Student: The target is the probable chemoreceptor glutamine deamidase CheD from Verrucomicrobiota: MPVPTQWVIAPPRKTVVVKVADAAASNDTGADLVTHSLGSCLGVTFYDPVAHVGGLLHVMLPDSSIDPARAHQNPCLFVDTGVVRLLQMFARVGGVAGRAVIKVAGGAQMLDEKGVFRIGERNVQALQRVLAAQSLRVSAWEVGGVISRTLRLNIATGEVTIQSPGQPPRRL

The starting design is a 75-residue minibinder: MEDEEKRKREREMRRLELKLIILQVELEVMIAEIEERKQNGDDDDDDDEEDTKKVEALFKLYKKLKDEYLKLRRR

Computed backbone of the complex, before any changes:
């Protein structure tokens, strides 16, 4: 006898928060990966829809040559070393990069109105180069602008949502 | 002119640039977190006042270091 769906109380979904200059990968279909406060930083999601494996990188700076010692200590600080680190984590939990749907948010210009450092633009350009070298392609971008973003990946479905101040959540 | 002086200036500019980029990201995060709390209606006036003072202090430091960096870049 099937139980009506309104009687089944599913366990609450688990939220894994990825902080600045950090990454996570998961095969737990009960989890979301979330990163907040994407200004000039990029949030990069990987999702393998066959394996139901997701990854999320919150990366800060475009190129490890800026500070190689810091890149060694934390690869997720820089796009080039951070993407490699995310790919390793993704594979470790069963993800296949060639199947990955890749989506990107961030790269805003919140505090650099005169373009002194242009970190957001440089991060986007660096990510395009690094992914192209891996024969990987981004399926969707929401980058630039002047406001912050929160980026969420649902491991069960692969759905990526973005939320900014004063706006409802939207699908990427 | 002396190559040592040029190398010293370049090292200082790189040091300041790294500090400034990190401070910019920290400020972006703090501003976004304050705005998110206002959106969710979780209004804790004590937390907001403390966070605002911290943002102001970091922004003053950011501006000071940015001015120093721009002076070095012009030389």
């Amino acid at each position: 006898m099937p139980v009506p769906t309104q009687w089944v109380i599913a366990p609450p979904r688990k939220t894994v928060v990825v902080k600045v200059a950090d990454a996570a990968a998961s095969n737990d279909t009960g989890a979301d990966l979330v990163t907040h406060s994407l200004g000039s930083c990029l949030g990069v999601t990987f999702y393998d829809p066959v394996a139901h494996v997701g990854g999320l990188l919150h990366v800060m700076l475009p190129d490890s040559s800026i500070d190689p010692a810091r890149a060694h200590q934390n690869p997720c600080l820089f796009v080039d070393t951070g993407v490699v680190r995310l790919l390793q984590m993704f594979a470790r939990v069963g993800g296949v990069a060639g199947r990955a749907v890749i989506k990107v948010a961030g790269g805003a210009q919140m505090l650099d109105e005169k373009g002194v450092f242009r970190i957001g633009e440089r991060n986007v350009q660096a990510l395009q180069r690094v992914l192209a070298a891996q024969s990987l392609r981004v399926s969707a971008w929401e980058v630039g602008g002047v406001i912050s973003r929160t980026l969420r990946l649902n491991i069960a479905t692969g759905e990526v949502t973005i939320q900014s101040p004063g706006q409802p959540p939207r699908r990427l | 002119m002396e190559d040592e002086e040029k190398r010293k200036r370049e090292r200082e500019m790189r040091r300041l640039e790294l500090k400034l980029i990190i401070l910019q990201v920290e400020l972006e995060v703090m501003i976004a977190e304050i705005e998110e709390r206002k959106q969710n209606g979780d209004d804790d006036d004590d937390d907001d006042e403390e966070d605002t003072k911290k943002v102001e202090a970091l922004f003053k430091l950011y501006k000071k270091l940015k001015d120093e960096y721009l002076k070095l870049r012009r030389r």

Where do they meet?

Tutor: The binder's first helix lies across mostly loop residues of CheD, including S37, S40, M60, L111, F117 and P165. Its second helix reaches CheD's V116 and F117. All structures and binding effects here are a prediction model's plausible guesses, not measurements.

Student: Binder residues E33 and E36 graze CheD's S37 and H36, respectively. Assume E33D and E36M are introduced. Is binding predicted to drop?

Tutor: No, it's predicted to rise, so this mutant becomes the template, the design we build on. D33 hydrogen-bonds to target S37, and M36 rests against target H36. Either closer fit could explain the gain.

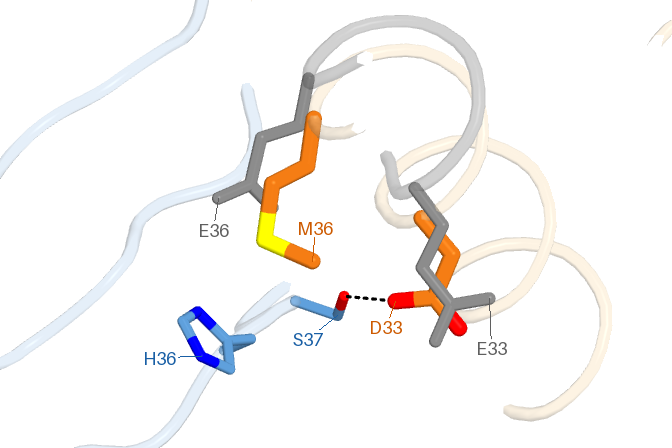
E33D and E36M near target H36 and S37, with old side chains gray, new ones orange and target residues blue. Here and below, any dashes link polar atoms that lie close in one sampled model; the text goes by what most predictions agree on, which may be fewer bonds.

Student: E17 touches target F117 and salt-bridges R122, while K66, on the second helix, meets target V116. Do E17L and K66H leave binding intact?

Tutor: No, they impair predicted binding. L17 keeps target F117, and H66 touches both V116 and F117, but leucine cannot form the salt bridge, a possible cause.

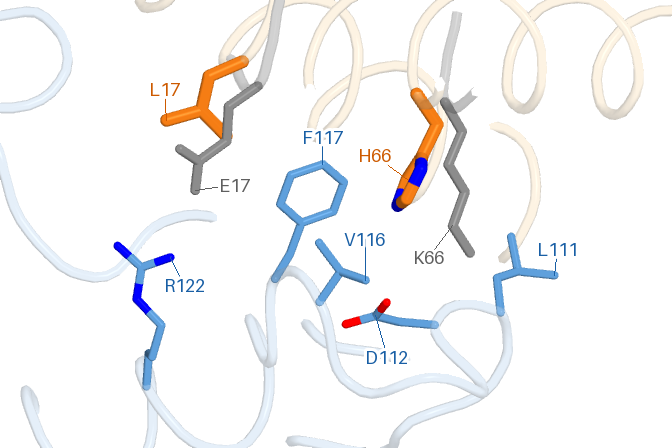
K66H and E17L beside target V116, F117 and R122.

Student: I22 touches target M60, and Q24 target L111. E28 nestles against CheD's G39, M110 and L111, hydrogen-bonding to the side chain and backbone of S40. Weaker or stronger: the binder with I22L, Q24H and E28V?

Tutor: Far weaker, by prediction, with no reliable placement on CheD. Valine cannot make those hydrogen bonds, though all three substitutions may contribute.

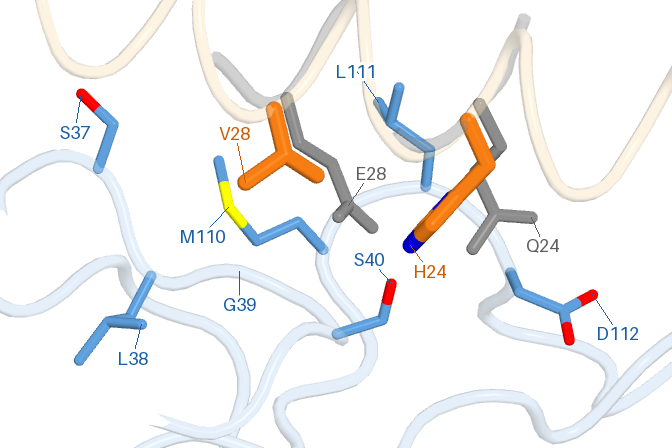
E28V and Q24H overlaid on the template's pose, near target S40, M110 and L111.

Student: Would E28M, at that same S40 contact, with A32T, beside target S37, bind better or worse than the template?

Tutor: Much worse, the model suggests. T32 still meets target S37, but M28 retains only M110. New hydrogen bonds from binder Q24 and Y62 to CheD's backbone apparently cannot replace those lost at S40 and S37.

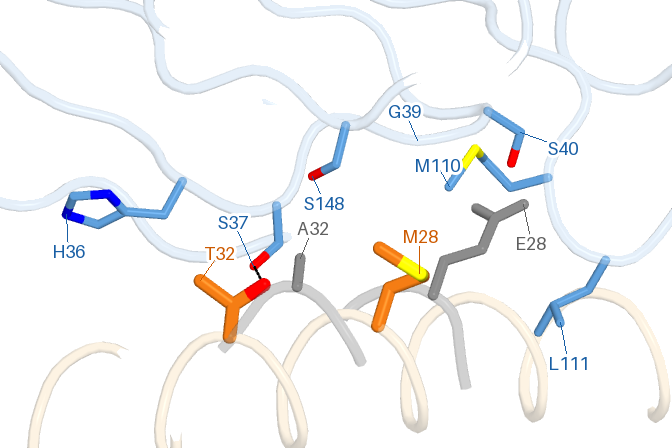
E28M and A32T with target S37, S40 and M110.

Student: Returning to the contacts with target M60 and L111, is the mutant with I22T and Q24H going to bind worse?

Tutor: Yes, it's expected to. H24 reaches CheD's L111, D112 and I119, but T22 leaves M60 and only brushes R70. Losing that hydrophobic contact may be the cost.

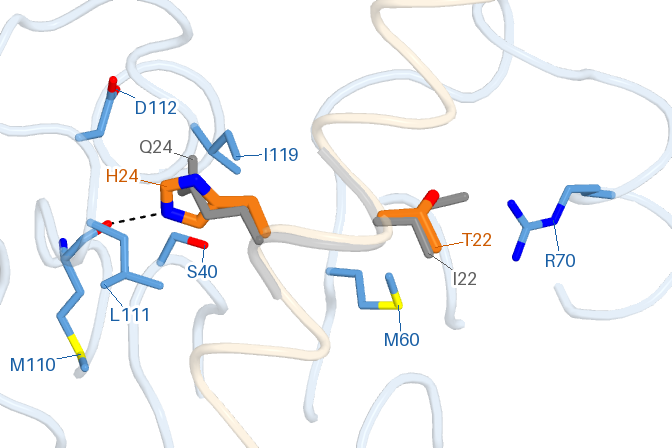
Q24H and I22T among target M60, R70, L111, D112 and I119.

Student: L18 touches target D67, I21 sits among target L61, F117 and I119, and E28 holds target S40. Are L18Q, I21R and E28K together a gain in affinity?

Tutor: No, predicted affinity falls sharply, and the binder's position becomes uncertain. Lysine cannot accept glutamate's hydrogen bonds, and arginine brings charge to a greasy patch; either could be responsible.

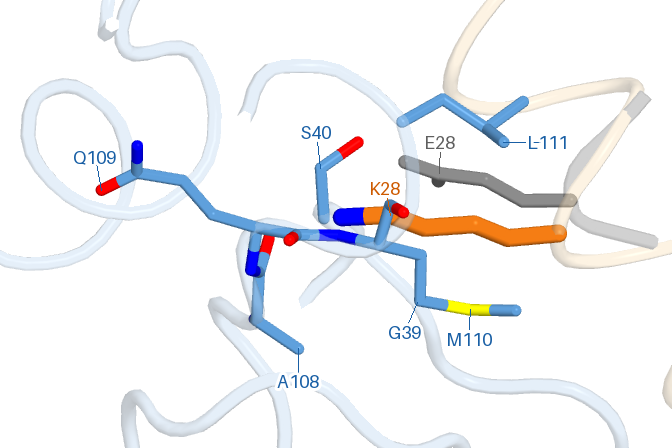
E28K superimposed on the template's pose, near target G39, S40 and M110.

Student: V25 contacts target C41 and M60, I31 target L111, and A32 target S37. Assume V25F, I31M and A32T are introduced. Is binding predicted to drop?

Tutor: Yes, predicted to drop steeply. F25 adds target V20, M31 keeps L111, and T32 hydrogen-bonds to target S148. These contacts don't explain the loss, though three larger side chains might crowd the interface.

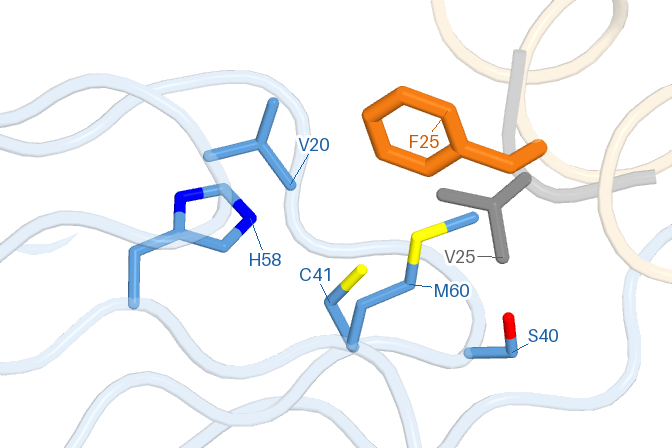
V25F beside target V20, C41 and M60.

Student: Does E28Y alone, replacing the partner of target S40, leave binding intact?

Tutor: No, it severely impairs modelled binding. Y28 spreads over CheD's S37, L38, G39 and M110 and hydrogen-bonds to S148, but loses S40. This isolates position 28: the loop probably needs a compact hydrogen-bond acceptor, consistent with the valine, methionine and lysine mutants.

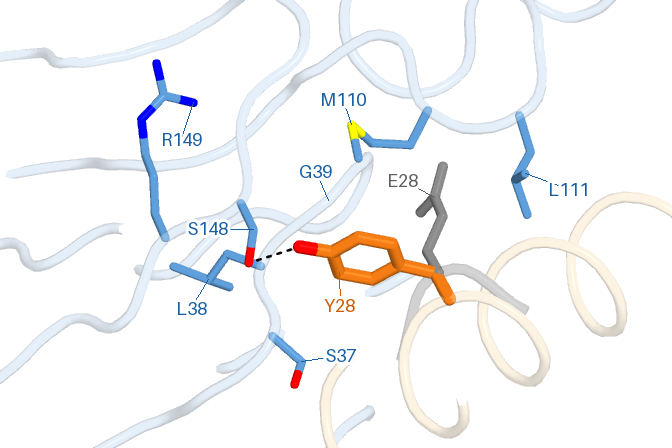
E28Y among target S37, L38, G39, M110 and S148.

Student: Q24 touches target L111, and the second helix's Y69 leans on target F117. Weaker or stronger: the binder with Q24H and Y69E?

Tutor: Much weaker in the prediction. H24 gains contacts, including a hydrogen bond to target M110's backbone, but E69 makes no lasting contact. Uncovering CheD's F117 may hurt, although Q24H, never tried alone, could share the blame.

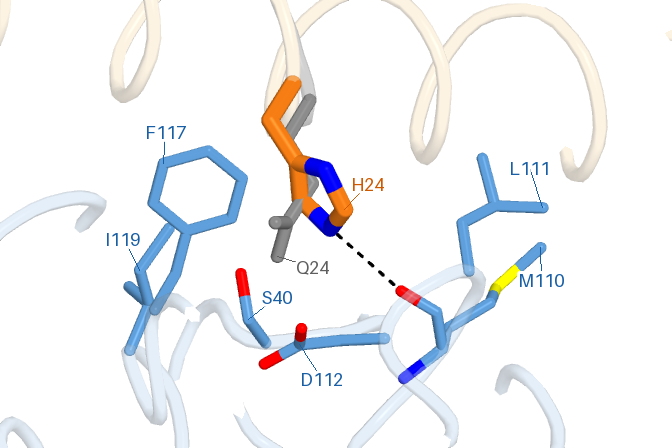
Q24H with target M110, L111, D112, F117 and I119.

Student: I22 rests on target M60, and L27 on target L111. Would the mutant with I22M and L27K bind better or worse than the template?

Tutor: Far worse, as modelled, though both keep their partners. Binder I31 loses target L111, and binder K66 trades V116 for a salt bridge with target E113. Lysine's charge may suit the hydrophobic L111 poorly, but its effect isn't isolated.

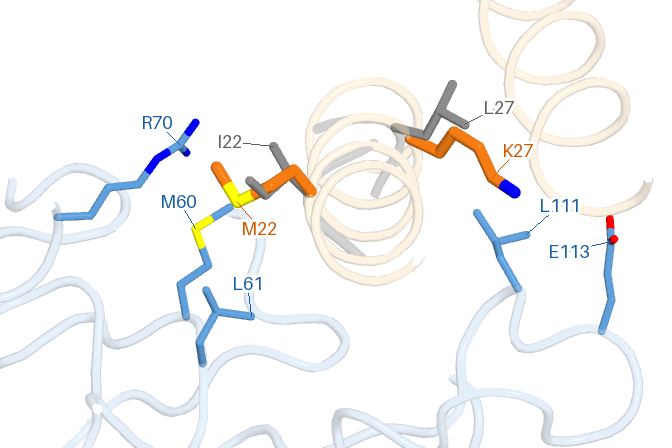
I22M and L27K near target M60, L111 and E113.

Student: I21 occupies CheD's L61, F117 and I119 patch, while F59, on the second helix, skims target L111. Is the mutant with I21V and F59Y going to bind worse?

Tutor: No, about equally by prediction, so the template stays. V21 keeps all three partners, suggesting a smaller hydrophobe suffices, and Y59 has no steady partner.

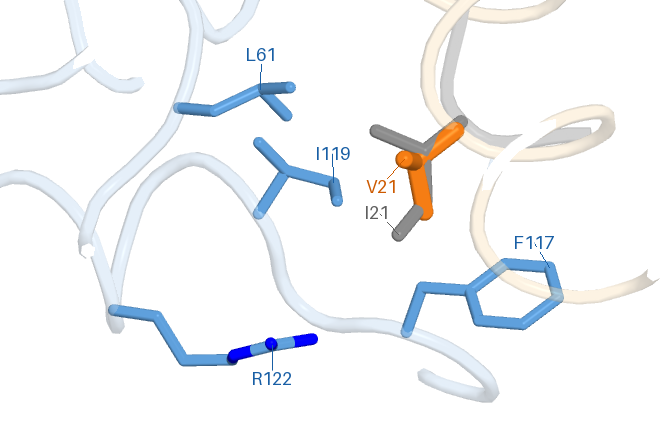
I21V against target L61, F117 and I119.

Student: In that same patch, is I21M a gain-of-affinity substitution?

Tutor: Yes, predicted affinity improves, and I21M joins the template. M21 keeps the same partners, while binder L18 gains target I66, and binder Q24 gains target I119 and a hydrogen bond to S40. Flexible, unbranched methionine may let the helix settle more snugly.

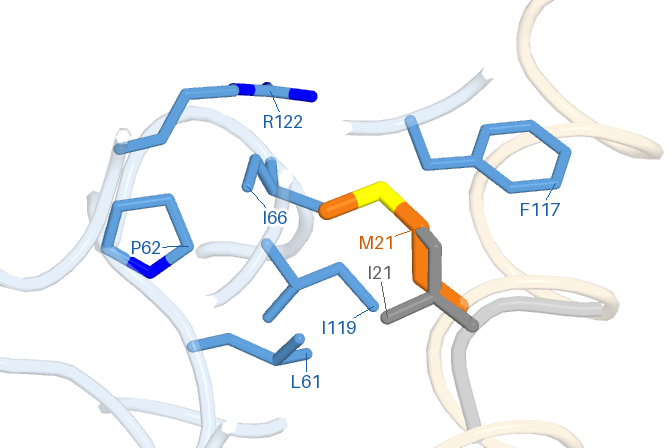
I21M among target L61, I66, F117 and I119.

Student: L20 touches target F117, V29 touches target V20 and S37, and D46 has no regular partner. Assume L20A, V29H and D46E are introduced. Is binding predicted to drop?

Tutor: No, it's predicted to rise, and all three enter the template. A20 keeps target F117, H29 keeps S37, and E46 remains free. Binder M21 gains target I66, while binder I31 and M36 shift to CheD's M110 and P165. The helix may sit better, but no single substitution earns the credit.

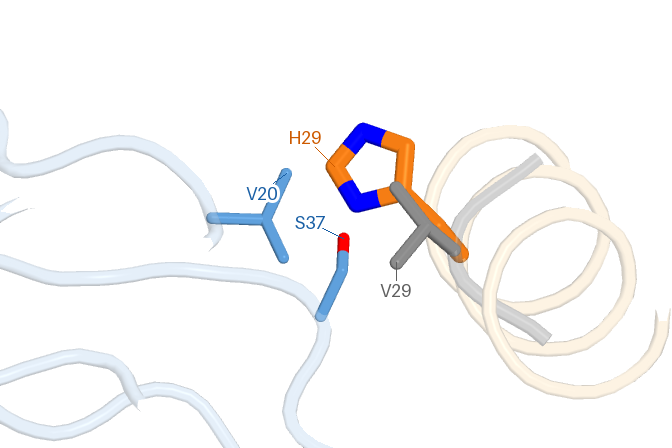
V29H beside target V20 and S37.

Student: R11 lacks a steady contact, E17 meets target F117 and R122, and Q39 touches target P165 and hydrogen-bonds to G166's backbone. Do R11K, E17D and Q39A leave binding intact?

Tutor: Yes, predicted binding is essentially untouched, and the template stands. K11 stays free, D17 keeps only the salt bridge, and A39 only P165. The hydrogen bond to CheD's G166 seems dispensable.

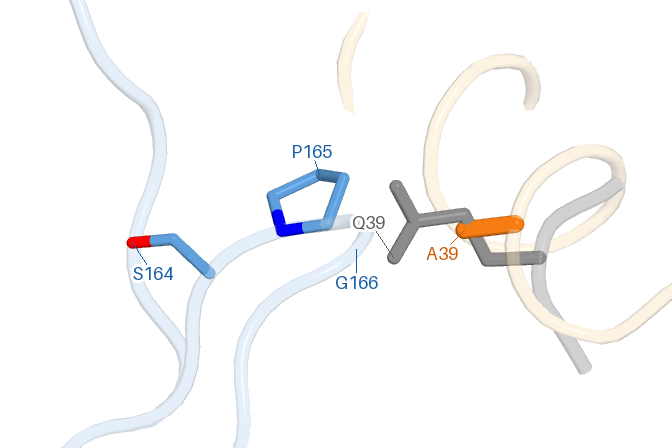
Q39A near target S164, P165 and G166.

Student: A32 lies against target S37. Weaker or stronger: the binder with A32G?

Tutor: Neither, the model suggests, so it isn't kept. G32 merely grazes CheD's S37 and S148. Binder D33's backbone now bonds to S37, and binder M36 reaches target Q163, perhaps offsetting the missing methyl group.

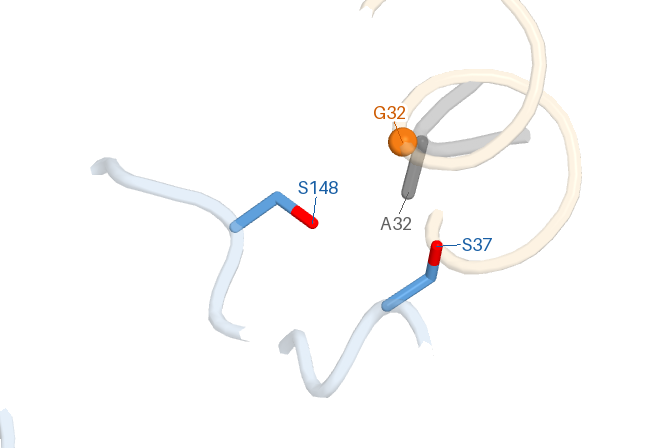
A32G with target S37 and S148.

Student: K6 makes no lasting contact, and F59 now rests on target L111. Would the mutant with K6M and F59R bind better or worse than the template?

Tutor: Neither; predicted binding is about the same, and the template holds. M6 stays free and R59 only brushes L111, so that aromatic contact appears peripheral.

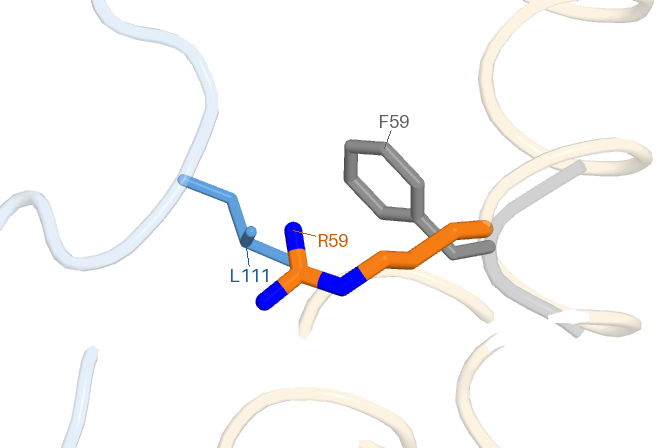
F59R beside target L111.

Student: E35 touches target P165, while D47 has no stable partner. Is the mutant with E35Q and D47E going to bind worse?

Tutor: No, about equally in the model, and neither is kept. Q35 still meets P165, a contact that presumably needs no charge, and E47 remains unengaged.

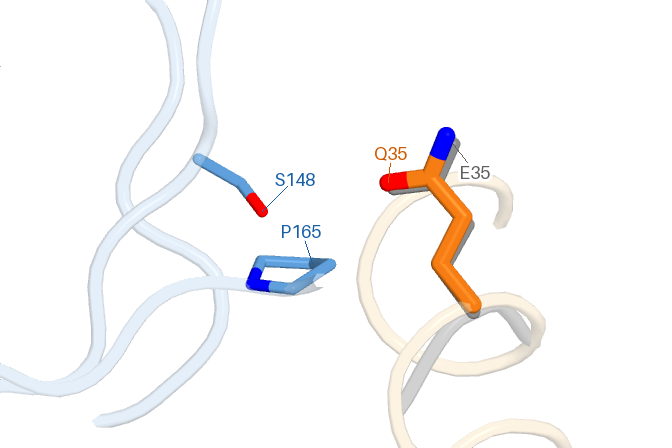
E35Q near target S148 and P165.

Student: Which design comes out best overall?

Tutor: The one carrying L20A, I21M, V29H, E33D, E36M and D46E. It is predicted to bind far better than the start, with a confidently modelled interface: MEDEEKRKREREMRRLELKAMILQVELEHMIADIEMRKQNGDDDDEDDEEDTKKVEALFKLYKKLKDEYLKLRRR

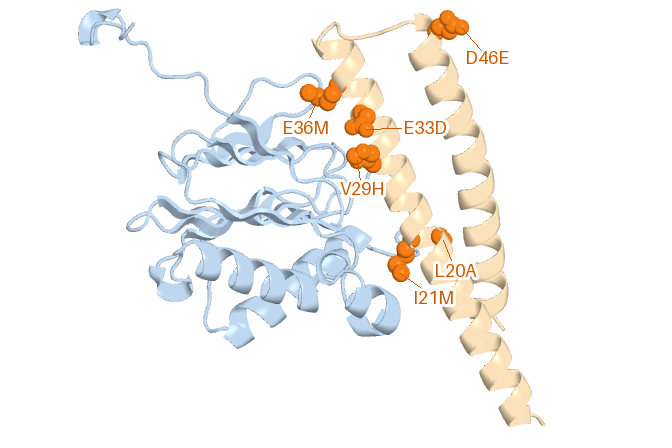
The final complex, with CheD pale blue, the binder pale orange and side chains that differ from the start as orange spheres.

Student: So what does CheD want from a binder?

Tutor: Most clearly, the predictions favor glutamate at binder position 28, hydrogen-bonded to target S40. They also favor a hydrophobe at 21, with methionine the best tried, against CheD's L61, F117 and I119.

Evidence from combined substitutions is less certain. It supports binder I22 on target M60, L27 on target L111, Y69 on target F117, and an acid at 17 facing target R122. Binder D33, bonded to target S37, is favored together with M36. Binder positions 35, 39 and 59 look tolerant.

The predictions argue against replacing E28 and, more tentatively, against histidine at 24, extra bulk at 25 or 32, and charge at 21, 27 or 69, where the binder covers CheD's hydrophobic surface.